Q: The target is the iron-sulfur cluster assembly protein CyaY from Sutterellaceae: MTETEFLEASEALMQQVENAVDAAELDVECDRTGNVLTIEADSGEQIVINRHTPTQQMWLATRKGGLHFENSDGKWRNTRDGTTFESALQAALNFVCEEDVSFSLD

The starting nanobody is: QVQLVESGGGLVRPGGSLRLSCAASGSSSTAALMGWYRQAPGKQRELVARIYIDGDTDYADSVKGRFTISRDNAKNAVYLQMNSLKPEDTAVYYCNAFLIGRDAGDYWGQGTQVTVSS

Predicted complex (target, then binder):
Amino acid sequence: MTETEFLEASEALMQQVENAVDAAELDVECDRTGNVLTIEADSGEQIVINRHTPTQQMWLATRKGGLHFENSDGKWRNTRDGTTFESALQAALNFVCEEDVSFSLD
Amino acid sequence: QVQLVESGGGLVRPGGSLRLSCAASGSSSTAALMGWYRQAPGKQRELVARIYIDGDTDYADSVKGRFTISRDNAKNAVYLQMNSLKPEDTAVYYCNAFLIGRDAGDYWGQGTQVTVSS
């Protein structure tokens, strides 16, 4: 994947996340600064999403740890276990919101 | 201001050892991930090793069995013990930390040169 292709795909994913979080009407604040998207729940717990250009990965972290995603054939999958970015984001939202929340990137 | 400060690089003969250290200063925020990357002249930066907050690790295949990553969460520090060094390990080594909390973000050190030569 070229750097330009990575920047376009990662930007699309970050905007998709912002839109989906807004559409889900969750009690979280979503804030974007450059390559970093932060989703903060009322508890102060955060999901931090980072566009990591040197590795061409999307990174996602909470207090429980971090995950790395690579794009393969238009899909973002965890480099360690192959789980999708959407499923990881759902789990992170459940964690920071302290409940099972309704959420979909689609 | 959050700064990552590397130390421990230098010149070493083949078969030798070096220990790299990196600490995040200016923040008490938790590092979800810390790691070491390297870039040789004319090459892309590549992962060497990274360590997760729970202590789990990833290593590049080329360094497995020779390098060991560790972290000290109280100091926000990460270490790379490099044994059985080879000329192909010659590169600039960069510390990386992904912080969460007050100083959330992705941070890189300035790099430290490691040269393995006769």

Where is the site?

A: It centres on CyaY's strands, including Val48, Asn50, His52, Trp59, Ala61 and His68, and extends to helix residues such as Pro54 and loop residues Arg63, Lys64 and Arg80. Every structure and outcome here comes from computation, not from measurement. Numbering runs sequentially along each chain, without an antibody scheme.

Q: Each trial mutates the best nanobody so far, the reference. What do Gly101→Gln and Gly105→Phe in CDR3 do?

A: They are predicted to diminish binding. Neither the starting design nor this variant is placed reliably on CyaY, so contacts cannot say why.

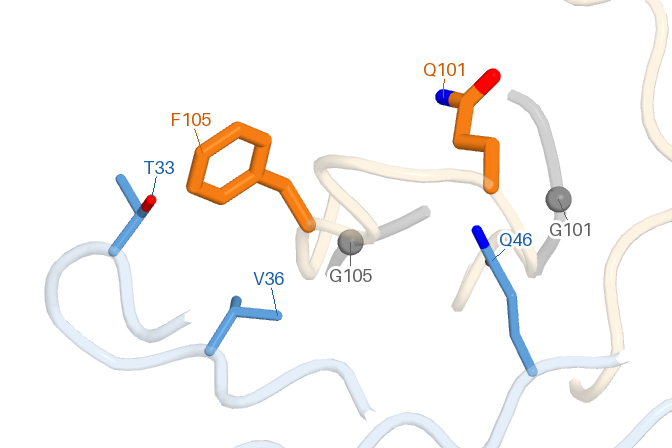
Gly101→Gln and Gly105→Phe, old residues gray and new orange, with target Thr33, Val36 and Gln46 in blue. Throughout, dashed lines are the polar contacts of just the one model drawn; the text follows the consensus of the predictions, so the two can differ.

Q: And Phe98→Val with Gly101→Leu?

A: This CDR3 pair is predicted to be deleterious. It removes a ring and replaces a flexible glycine, and the binding mode stays uncertain.

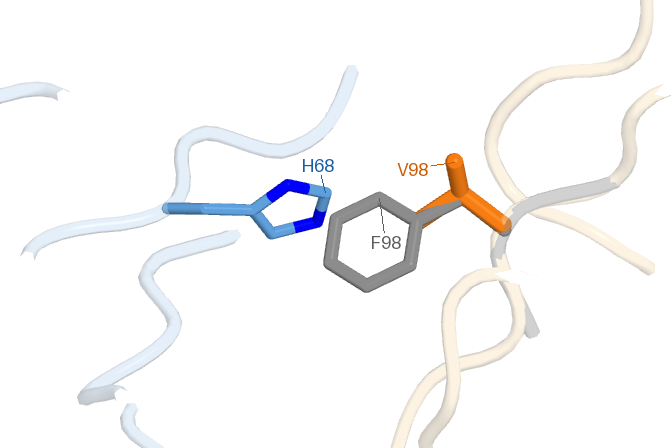
Phe98→Val with target His68, the old binder overlaid on the new pose.

Q: What about Ile53→Asp in CDR2 with Ile100→Pro in CDR3?

A: Predicted binding diminishes. Hydrophobic side chains give way to a charge and a backbone constraint, with no dependable interface to interpret.

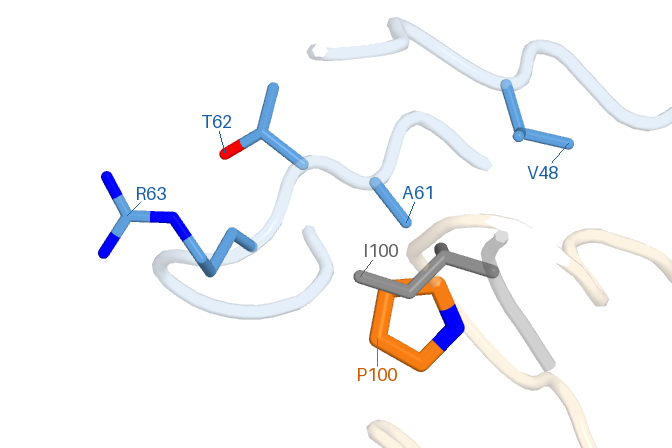
Ile100→Pro with target Val48, Ala61, Thr62 and Arg63.

Q: How do Tyr52→Gly and Ala104→Leu fare?

A: They are predicted to be deleterious. CDR2 loses bulk and CDR3 gains it, but the nanobody's position remains unresolved.

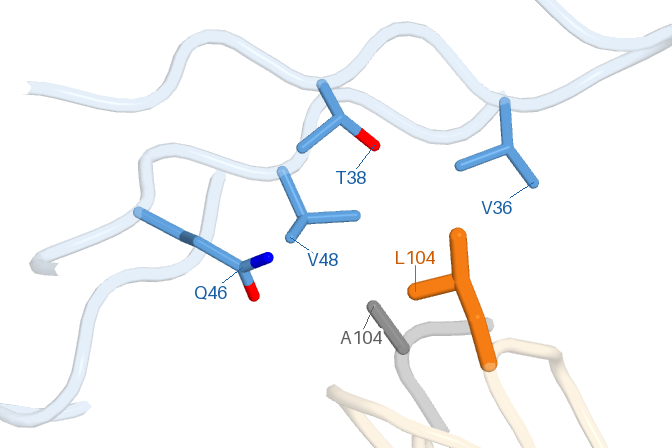
Ala104→Leu with target Val36, Thr38, Gln46 and Val48.

Q: Ala32→Gly in CDR1, together with Ile53→Ser?

A: Shrinking both residues is predicted to diminish binding, again without trustworthy contacts.

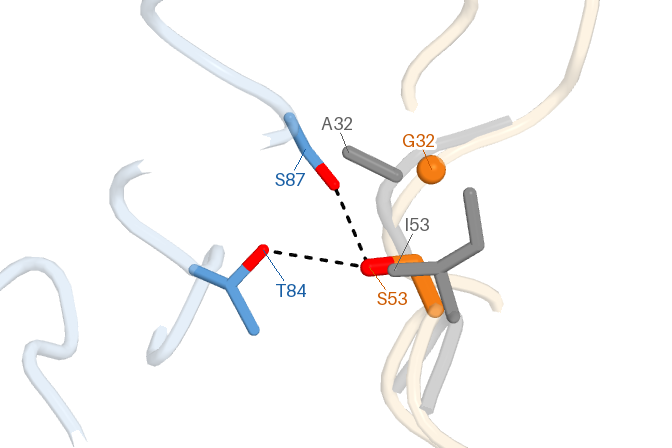
Ala32→Gly and Ile53→Ser with target Thr84 and Ser87, the old binder overlaid on the new pose.

Q: What follows from Tyr52→Asp and Asp58→Pro?

A: The predicted effect is deleterious. CDR2 effectively relocates a negative charge, though what it faces is unclear.

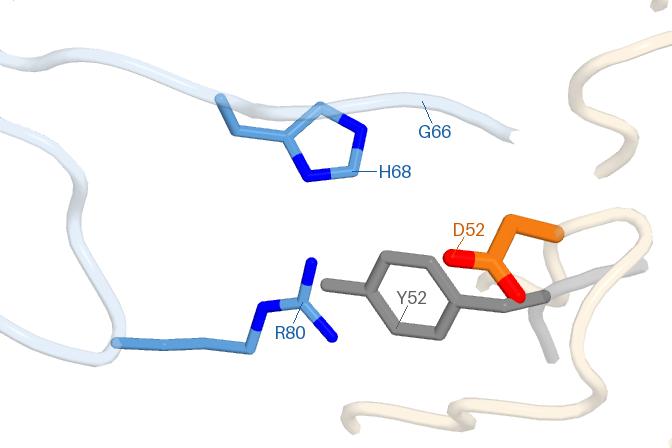
Tyr52→Asp with target Gly66, His68 and Arg80.

Q: And Asp58→Gln with Asp106→Leu?

A: Removing these acidic groups is predicted to diminish binding. The docking is too uncertain to blame either.

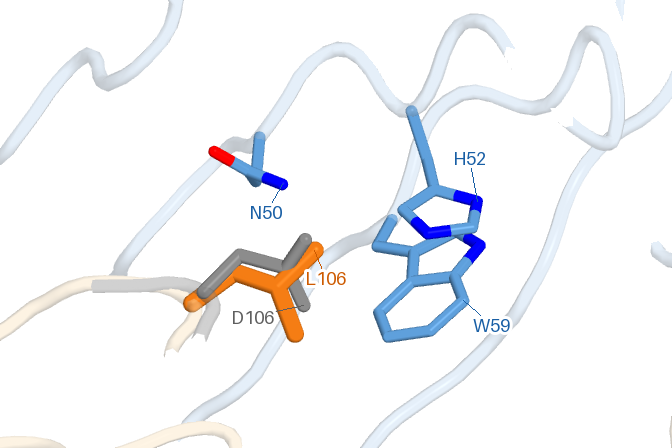
Asp106→Leu with target Asn50, His52 and Trp59.

Q: What of Leu33→Phe with Phe98→Val?

A: Adding a ring to CDR1 while taking one from CDR3 is predicted to be deleterious. No clear orientation emerges.

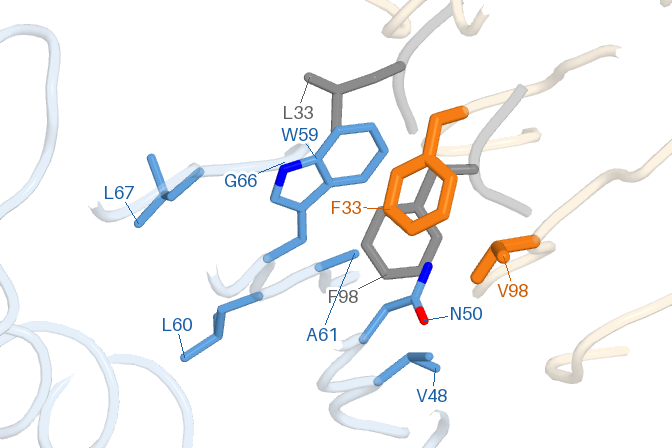
Leu33→Phe and Phe98→Val with target residues including Val48, Asn50, Trp59 and Gly66.

Q: Tyr52→Leu and Asp58→Gln?

A: These are predicted to diminish binding. CDR2 gives up a ring and a charge, and its partners remain undefined.

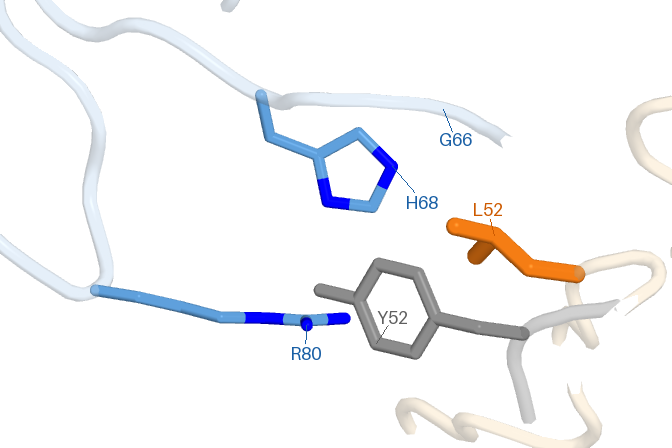
Tyr52→Leu with target Gly66, His68 and Arg80.

Q: How about Ala32→Phe with Tyr52→Phe?

A: The pair is predicted to be deleterious. The added hydrophobicity does not settle the nanobody onto the target.

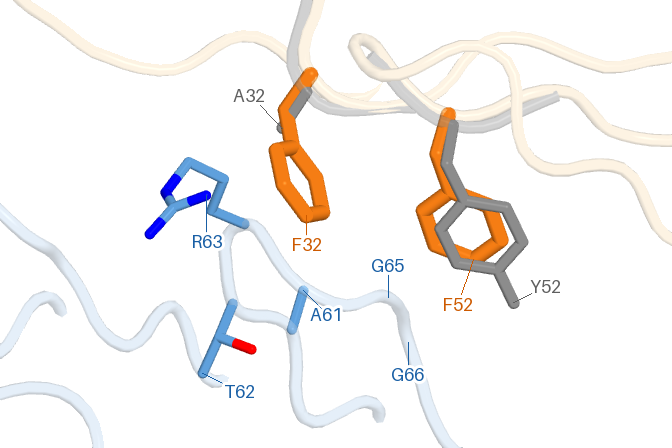
Ala32→Phe and Tyr52→Phe with target Ala61, Arg63 and Gly65, the old binder overlaid on the new pose.

Q: And Tyr52→Phe with Ile53→Ser?

A: Binding is predicted to diminish. A hydroxyl leaves one position and appears at the next, with no reliable structure to explain the loss.

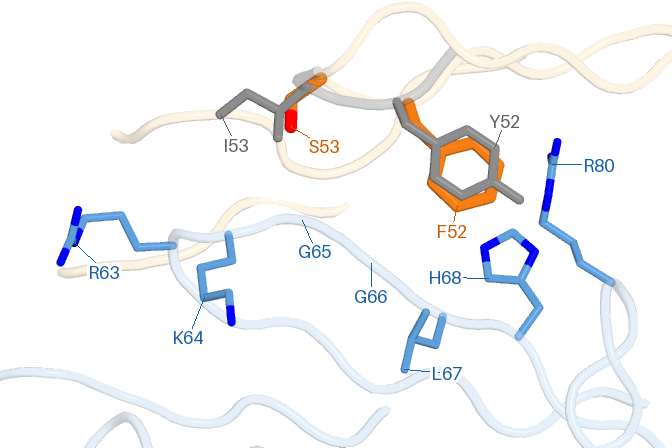
Tyr52→Phe and Ile53→Ser with target Arg63 through His68 and Arg80.

Q: What do Ile100→Gln and Gly105→Lys do?

A: Making CDR3 more polar this way is predicted to be deleterious. Placement is still doubtful.

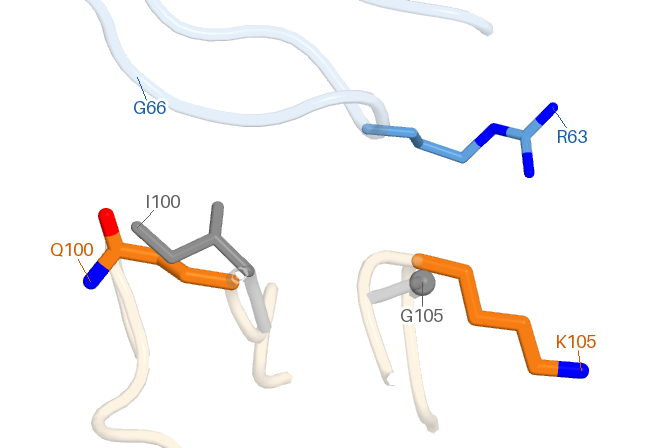
Ile100→Gln and Gly105→Lys with target Arg63 and Gly66, the old binder overlaid on the new pose.

Q: Ile100→Val with Asp106→Glu?

A: Though conservative, they are predicted to diminish binding, for reasons the uncertain structures cannot supply. The starting design remains the reference.

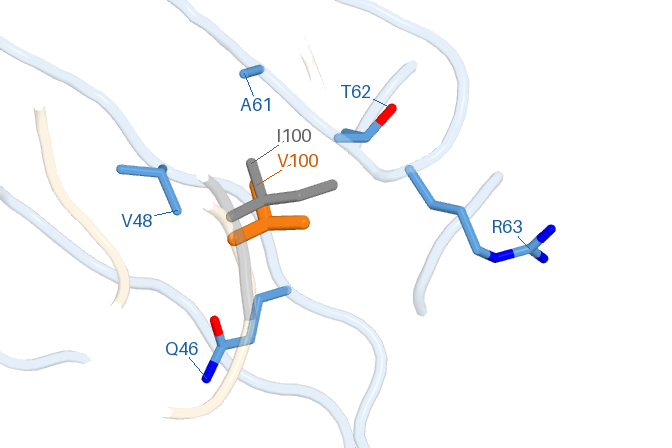
Ile100→Val with target Val48, Ala61, Thr62 and Arg63.

Q: What about Thr30→Ile and Ile53→Leu?

A: They are predicted to boost binding, and this variant becomes the reference. The nanobody now has a credible position, with its Ile30 against target Arg63 and its Leu53 against target Gly65. Arginine's hydrocarbon stem and glycine's accessible backbone can both accommodate aliphatic side chains, which may explain the gain. Neither mutation can be credited alone.

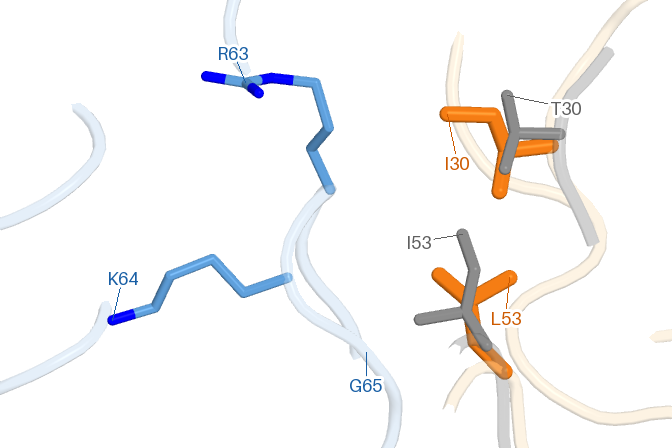
Thr30→Ile and Ile53→Leu with target Arg63, Lys64 and Gly65.

Q: From there, how do Leu33→Ile and Phe98→Leu fare?

A: They are predicted to be beneficial, and both carry forward into the reference. Binder Ile33 meets target Trp59 and Gly66, just as leucine does. Binder Leu98 keeps the ring's contacts with target Val48, Asn50 and Trp59 but no longer reaches Ala61. Since neither gains a partner, a better fit around the tryptophan is only an inference.

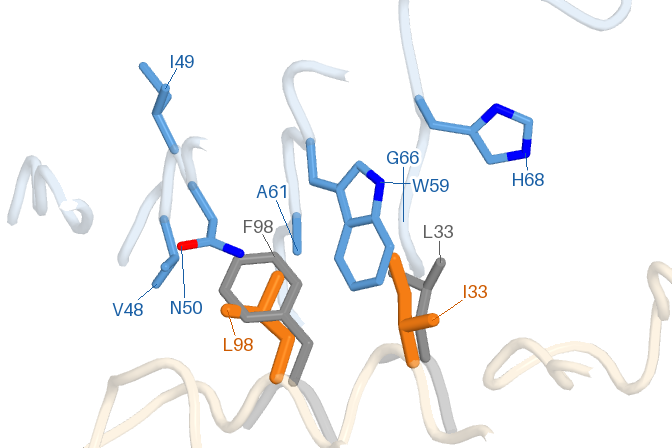
Leu33→Ile and Phe98→Leu with target Val48, Asn50, Trp59, Ala61 and Gly66.

Q: And Ile100→Val with Ala104→Pro?

A: These are predicted to diminish binding, so the reference stands. Binder Val100 retains target Val48 and Thr62 while exchanging Arg63 for Ala61. Where binder Ala104 only grazes target Thr38, Gln46 and Val48, proline rests against Gln46. Elsewhere, binder Ile30 gains contact with target Arg63, and binder Ala32 with target Gly65. These contacts do not explain the loss; proline might constrain CDR3 unfavorably, but its effect is not isolated.

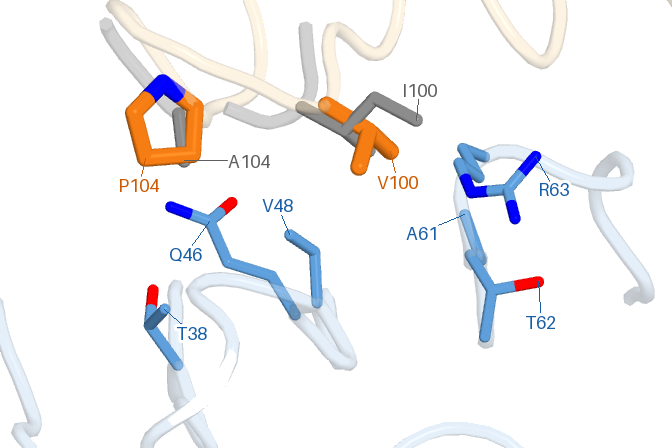
Ile100→Val and Ala104→Pro with target Thr38, Gln46, Val48, Ala61 and Arg63.

Q: What happens with Asn96→Thr and Ala104→Ser?

A: They are predicted to be strongly deleterious, and neither is kept. Binder Asn96 hydrogen-bonds to target His52, whereas threonine finds no lasting partner. The bond from binder Asp58 to target His68 also goes, as does binder Leu98's contact with target Val48.

In return, binder Ser104 hydrogen-bonds to target Gln46, and binder Ile30, Ile33 and Ile100 pick up target Arg63, His68 and Ala61, respectively. Plausibly, threonine's polar group cannot reach His52 and these gains fail to compensate, though the serine could share the blame.

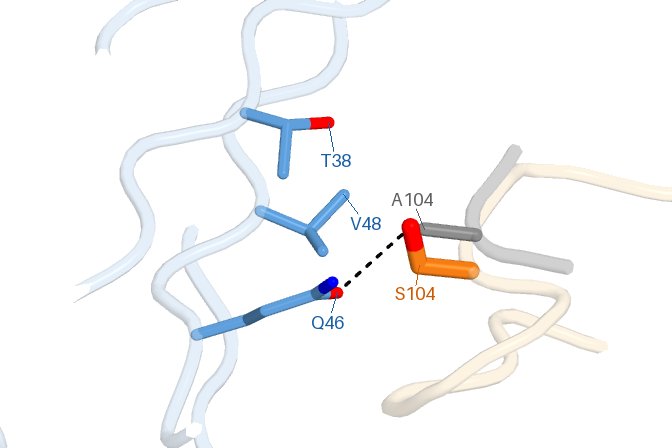
Ala104→Ser with target Thr38, Gln46 and Val48.

Q: How about Leu98→Phe and Asp106→Glu?

A: Predicted binding diminishes sharply, leaving the reference unchanged. In the reference, binder Leu98 lies against target Val48, Asn50 and Trp59, and binder Asp106 also touches Asn50. The variant loses any dependable placement. Enlarging both neighbours of that asparagine may crowd it. Phenylalanine at 98 allows a defined interface in an earlier reference, so its surroundings probably matter.

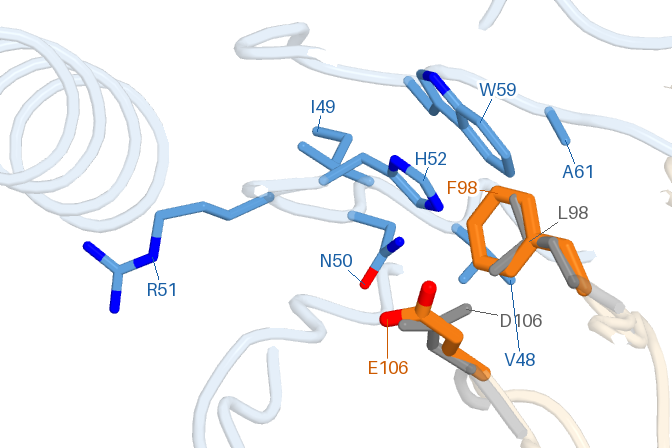
Leu98→Phe and Asp106→Glu with target Val48, Asn50, His52 and Trp59.

Q: And Tyr52→Gly with Ile100→Val?

A: This pair is predicted to boost binding greatly and makes a new reference. Binder Tyr52 hydrogen-bonds to target His68 and leans on both His68 and Arg80; glycine makes no persistent contact. Binder Val100 again trades target Arg63 for Ala61, keeping Val48 and Thr62. Binder Asp58 loses its bond to target His68, while binder Ile30, Ala32 and Tyr37 gain target Arg63, Gly65 and Pro54, respectively.

Less bulk may let the whole nanobody seat better. Yet each mutation also appears in losing trials with other partners, so the gain belongs to this combination in this background.

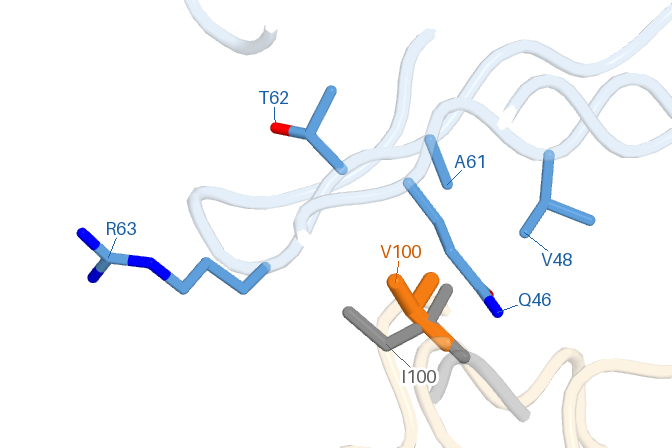
Ile100→Val with target Gln46, Val48, Ala61, Thr62 and Arg63.

Q: Which design is best overall?

A: The one carrying Thr30→Ile, Leu33→Ile, Tyr52→Gly, Ile53→Leu, Phe98→Leu and Ile100→Val: QVQLVESGGGLVRPGGSLRLSCAASGSSSIAAIMGWYRQAPGKQRELVARIGLDGDTDYADSVKGRFTISRDNAKNAVYLQMNSLKPEDTAVYYCNALLVGRDAGDYWGQGTQVTVSS

It is predicted to bind far better than the start, with a confidently modelled interface.

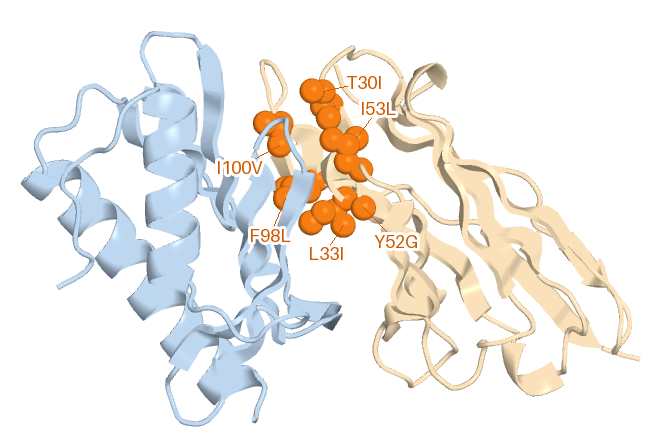
The final complex, with CyaY pale blue, the nanobody pale orange and side chains that differ from the start as orange spheres.

Q: What does this target want from a binder?

A: The predictions favor medium-sized aliphatic side chains over its strands: binder Leu98 on target Val48, Asn50 and Trp59, binder Val100 on target Val48, Ala61 and Thr62, and binder Ile33 on target Trp59 and Gly66. Binder Ile30, Ala32 and Leu53 cover the target's Arg63 to Gly65 stretch, while the framework aromatics Tyr37 and Trp108 meet target His52 and Pro54.

Polar partners complete the modelled interface. Binder Asp56 and Asp58 form salt bridges with target Arg80. Hydrogen bonds join binder Arg50 to target Gln57, binder Asn96 to target His52, and the binder's Gly101 backbone to target Gln46.

In this setting, the predictions favor a binder with glycine at 52 alongside valine at 100, and with Asn96, Ala104 and Asp106 retained. They disfavor enlarging 98 and 106 together, or giving up the bond to target His52 for one to Gln46. Because every trial pairs mutations, these are preferences for combinations, and added contacts alone do not ensure better predicted binding.